User: A tryptophan sits on a strand of the site I'm looking at, in a bacterial AMP-binding enzyme C-terminal domain-containing protein. How does this antibody Fv meet that surface?

Target: MQLQVVEHQEPEISRTRDYLQTIHGVLNADVWTSGDKILARVEVNDWSILSDTDLRMACKKKLGAKLTPSLIMIERIIGERQRSAA

Starting Fv: VH: QVQLQQSAAELARPGASVKMSCKASGYTFASRPIHWVKQRPGQGLEWIGYIYPKSDDAEYNQNFKDKTTLTADKSSSTAYMQLNSLTSEDSAVYYCARGGQEGSLDYWGQGTLVTVSA VL: DIVLTQSPASLAVSLGQRATISCRASESVSYEVNKFLNWFQQTPGQPPKLLIYGASNLQSGVPARFSGSGSGTDFSLNIHPMEEDDTAMYFCQQGFLDTYTFGGGTKLEIK

Model: The light chain covers the target's strands, with L:Tyr31 against that tryptophan, Trp32, as well as Leu39, Leu71 and Met73. The heavy chain meets a helix bearing Thr53, Asp54 and Met57. H: and L: mark the antibody's chains, unprefixed residues are the target's, and numbering is sequential along each chain. All structures and outcomes here are predictions, not measurements.

User: With H:R32I, is binding tightened or loosened?

Model: Tightened, by the look of the prediction, and this mutant becomes the current lead. Neither side chain at this CDR-H1 position holds a steady contact with the target, so the contacts don't explain the gain.

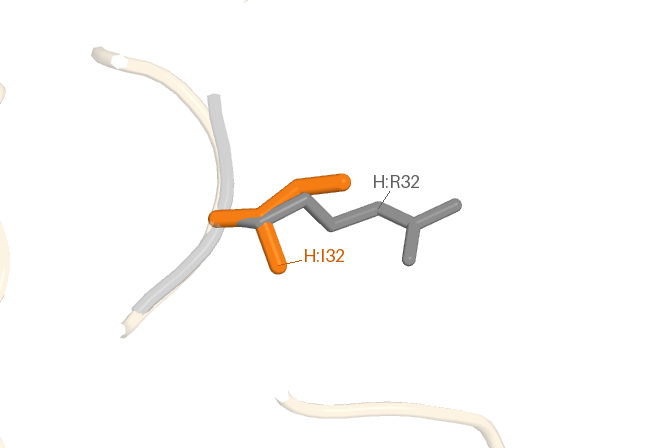
H:R32I is shown with the old side chain gray and the new one orange; target residues, blue in close-ups, are too distant to appear. These views use one predicted model apiece and draw its polar contacts as dashes; the description keeps to bonds found in a majority of the models.

User: What is the net effect of H:A58Y?

Model: A large predicted loss. H:Ala58 in CDR-H2 only grazes Lys60, and the mutant cannot be placed reliably on the target. Perhaps the loop has no room for a ring there.

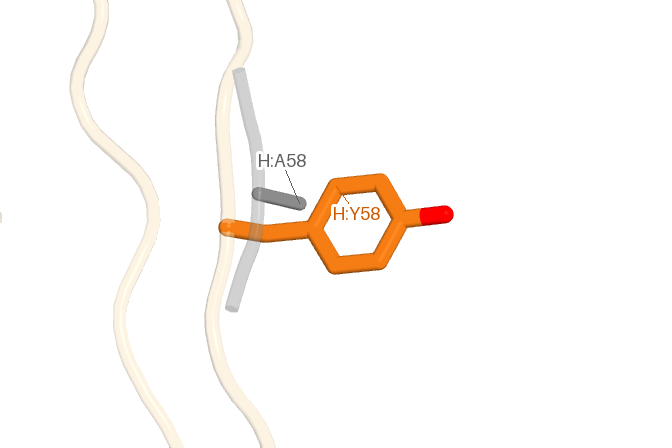
H:A58Y is shown with no target residue near enough to draw.

User: In which direction does H:P33T push binding?

Model: Upward, as modelled, so it joins the current lead. Proline in CDR-H1 simply rests against Thr53. Threonine keeps that contact and hydrogen-bonds to Thr53 and Asp54, with a backbone bond to Asp54 too. Its hydroxyl and backbone NH, both absent from proline, plausibly suit this polar patch. The pose also shifts: H:Tyr27 and H:Ile32 reach Ile49, and H:Ile32 meets Asp54, while H:Tyr52 leaves Thr53 and Asp54.

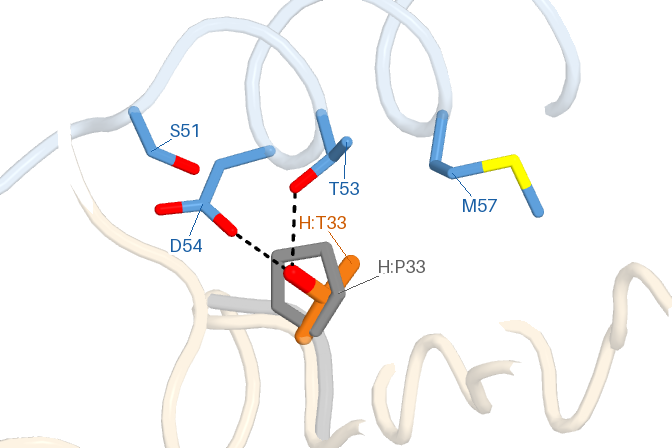
H:P33T is shown near Ser51, Thr53, Asp54 and Met57, with the old binder laid onto the new pose.

User: Consider H:T33K/L:D98V. Does it raise, lower or preserve binding?

Model: It lowers predicted binding sharply, leaving no trustworthy pose. It removes both the hydroxyl of H:Thr33 and the CDR-L3 carboxylate that forms a salt bridge with Arg56. Either substitution, or both, could be responsible.

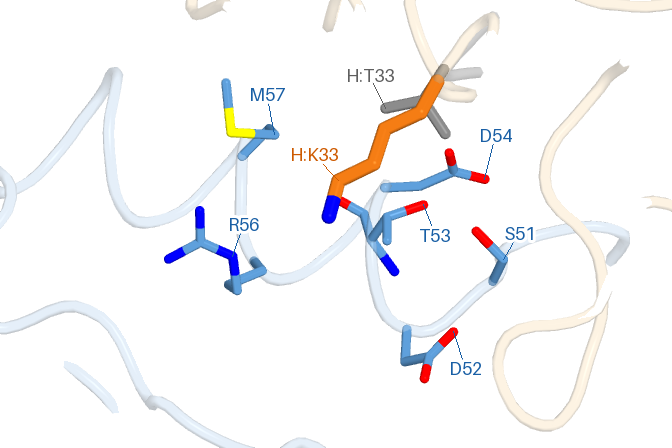
H:T33K is laid onto the earlier pose, near Asp52, Thr53, Asp54 and Arg56.

User: Does H:T33D alone tighten or loosen binding?

Model: It loosens it greatly in the prediction, again with no dependable placement. Aspartate would put a negative charge beside Asp54 where threonine can donate a hydrogen bond, which is a likely mismatch.

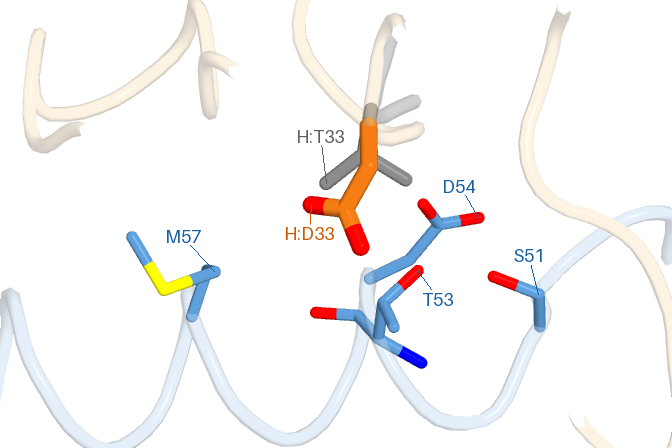
H:T33D is laid onto the earlier pose, beside Ser51, Thr53, Asp54 and Met57.

User: What is the net effect of L:V33R/L:N34F?

Model: A computed gain, and both CDR-L1 substitutions enter the current lead. L:Val33 has no lasting contact, whereas arginine forms a salt bridge with Glu75, though it sits near the like-charged Arg41. L:Asn34 hydrogen-bonds to Arg41 and touches Met73; phenylalanine gives up the bond and lies against both. The charge pair and the broader packing may each help, but their shares can't be separated.

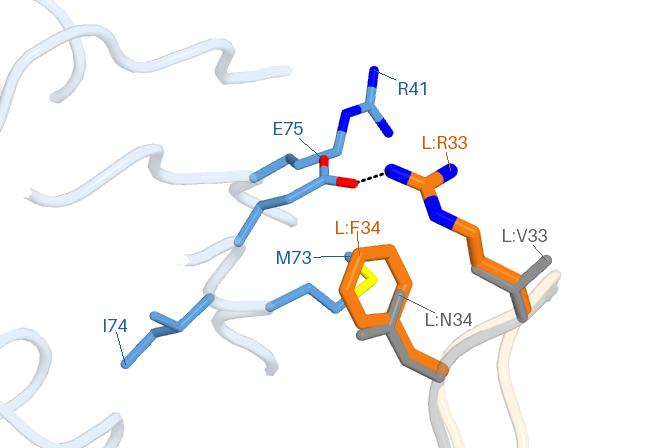
L:V33R/L:N34F is shown with Arg41, Met73, Ile74 and Glu75.

User: Which way does L:F36L push binding?

Model: Downward, as predicted. This CDR-L1 phenylalanine spans Leu71 and Met73, while leucine reaches only Leu71, suggesting poorer coverage of the hydrophobic patch. H:Gly103 also loses its backbone hydrogen bond to Asp52, and L:Leu97 comes off Leu71.

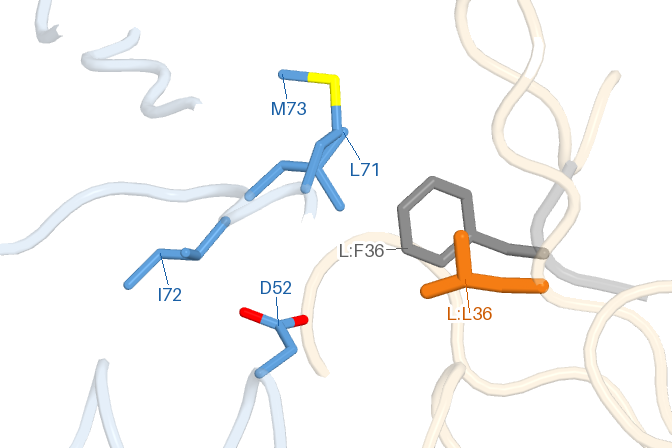
L:F36L is shown with Asp52, Leu71, Ile72 and Met73.

User: Consider H:G103H/L:F34H. Is binding raised, lowered or preserved?

Model: Lowered, in the model. In CDR-H3, histidine replaces glycine's backbone bond to Asp52 with a hydrogen bond of its own. L:His34 keeps Met73 but loses Arg41. The pose shifts, taking H:Tyr27 and H:Ile32 off Ile49 and returning H:Tyr52 to Thr53 and Asp54. Neither substitution can be singled out as the cause.

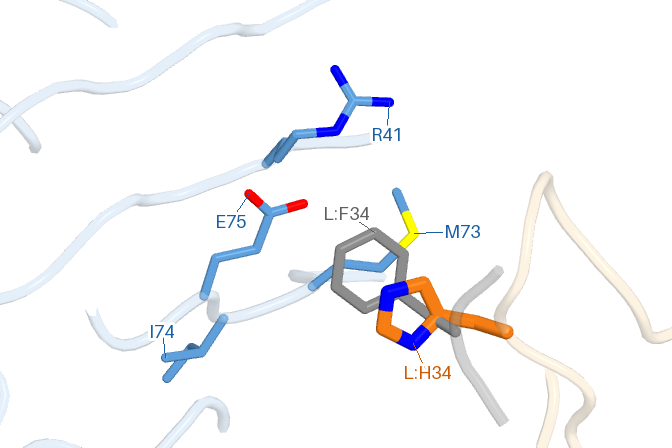
L:F34H is shown with Arg41, Met73, Ile74 and Glu75.

User: With H:K54Y/L:F34V, is binding tightened or loosened?

Model: Loosened, going by the prediction. Tyrosine in CDR-H2 leans on Lys61 as the lysine does, while L:Val34 keeps Met73 but misses Arg41. The salt bridge from H:Asp57 to Lys60 and the contact of L:Leu97 with Lys37 also go. Reduced coverage of Arg41 may matter, as with L:His34, but both mutants carry a second substitution.

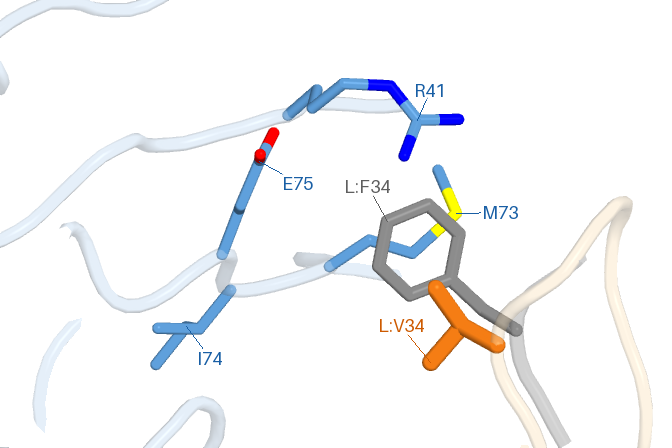
L:F34V is shown beside Arg41, Met73, Ile74 and Glu75.

User: What is the net effect of L:F36V?

Model: A predicted loss. Valine just brushes Leu71 and misses Met73, probably because it is too short to replace the ring. Elsewhere, L:Tyr31 gains contact with Ser34 and L:Arg33 no longer sits close to Arg41, but H:Asp57 loses its bridge to Lys60.

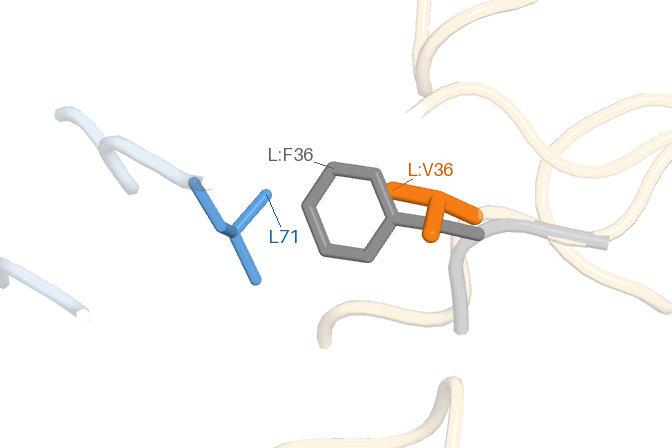
L:F36V is shown near Leu71, with the old binder laid onto the new pose.

User: In which direction does H:G99L push binding?

Model: Steeply downward, as computed. This CDR-H3 glycine lightly touches Ser51, and leucine finds no steady partner. The pose shifts: H:Tyr27 and H:Ile32 leave Ile49, while H:Tyr52 and H:Lys54 regain Asp54. The loop may need glycine's small size or flexibility.

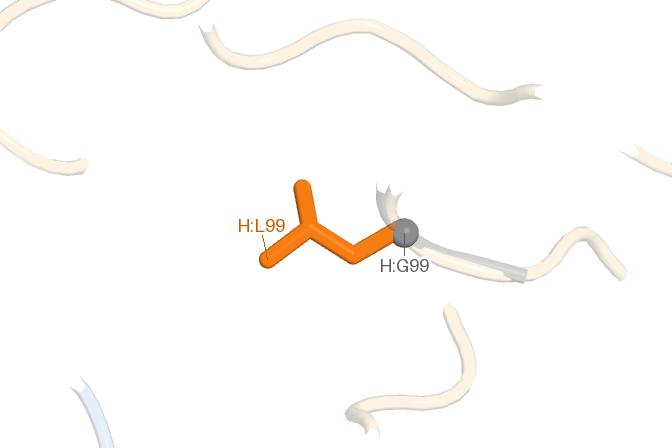
H:G99L is shown with the old binder laid onto the new pose and no target residue within drawing range.

User: Consider L:F36I. Does it raise, lower or preserve binding?

Model: It lowers predicted binding severely. Isoleucine holds neither Leu71 nor Met73, and H:Asp57 and L:Leu97 lose Lys60 and Leu71 respectively. Together with leucine and valine, this suggests that hydrophobicity is not enough without the ring's reach and shape.

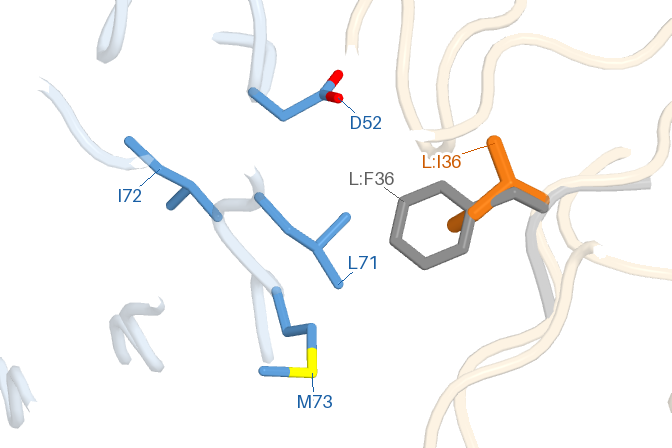
L:F36I is shown with Asp52, Leu71, Ile72 and Met73.

User: Does the reversion H:I32R tighten or loosen binding?

Model: Seemingly neither in the model, so the current lead keeps isoleucine. In the present pose, H:Ile32 nestles against Ile49, Leu50 and Asp54. Arginine loses Leu50 but adds a hydrogen bond to Ile49's backbone and a salt bridge with Asp54, apparently an even trade. Isoleucine's earlier advantage thus seems to depend on its surroundings.

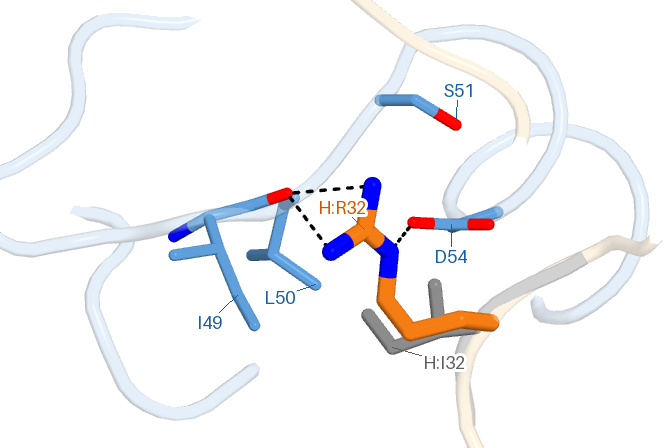
H:I32R is shown with Ile49, Leu50, Ser51 and Asp54.

User: What is the net effect of H:Y52F?

Model: Essentially none is predicted, and tyrosine stays. Either ring in CDR-H2 lies against Met57 and Ala58, so the hydroxyl looks dispensable in this pose. L:Tyr31 regains a hydrogen bond to Trp32 without evident benefit.

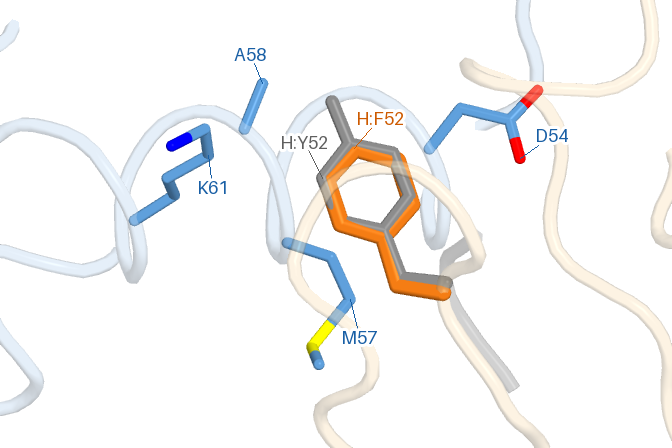
H:Y52F is shown with Asp54, Met57, Ala58 and Lys61.

User: Which way does L:F34W push binding?

Model: Predicted binding stays about where it is, and phenylalanine is retained. Tryptophan likewise covers Arg41 and Met73 and adds a hydrogen bond to Ile74's backbone, but L:Glu32 loses its salt bridge with Arg41. These changes may cancel.

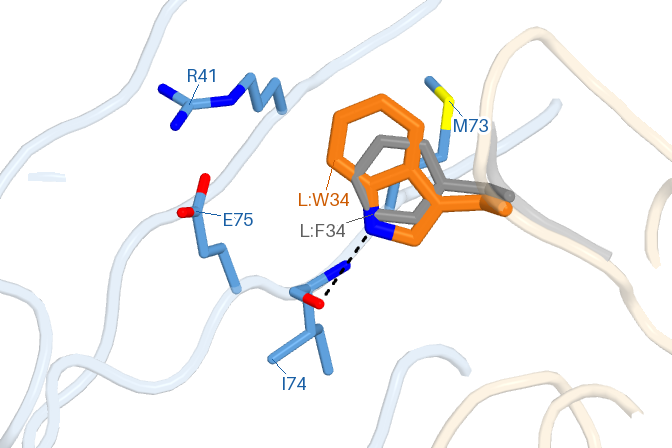
L:F34W is shown with Arg41, Met73, Ile74 and Glu75.

User: Which design comes out best, and what does this target want?

Model: The best is H:R32I/H:P33T/L:V33R/L:N34F, which has a confidently modelled interface and is predicted to bind far better than the start.

Final Fv: VH: QVQLQQSAAELARPGASVKMSCKASGYTFASITIHWVKQRPGQGLEWIGYIYPKSDDAEYNQNFKDKTTLTADKSSSTAYMQLNSLTSEDSAVYYCARGGQEGSLDYWGQGTLVTVSA VL: DIVLTQSPASLAVSLGQRATISCRASESVSYERFKFLNWFQQTPGQPPKLLIYGASNLQSGVPARFSGSGSGTDFSLNIHPMEEDDTAMYFCQQGFLDTYTFGGGTKLEIK

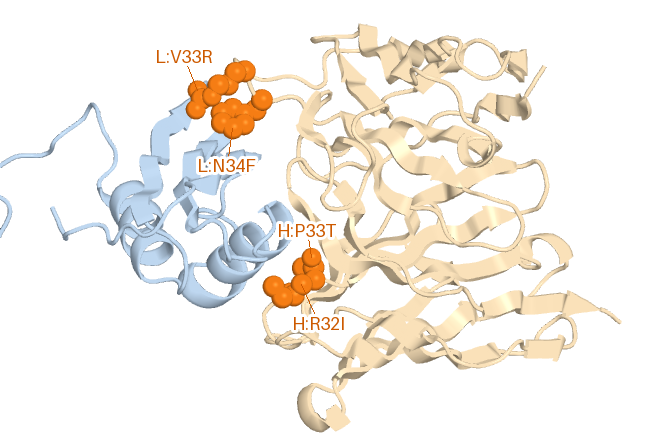
The whole complex is shown with the target pale blue, the binder pale orange and the substituted side chains as orange spheres.

On the strands, the predictions favor aromatic cover: L:Tyr31 against Trp32, L:Phe36 across Leu71 and Met73, and L:Phe34 or a tryptophan over Arg41 and Met73, with L:Arg33 near Glu75.

Along the helix, they favor the small hydrogen-bonding H:Thr33 at Thr53 and Asp54, rings at H:Tyr50 and H:Tyr52 against Met57, and acidic H:Asp57, H:Glu59 and L:Asp98 facing the basic patch of Arg56 and Lys60. Beside Ile49, H:Ile32 and arginine serve about equally.

They disfavor aliphatic replacements for L:Phe36, added bulk at H:Ala58 or H:Gly99, and aspartate in place of H:Thr33. Lysine at that position and smaller replacements for L:Phe34 also look unfavorable, though that evidence comes only from double mutants.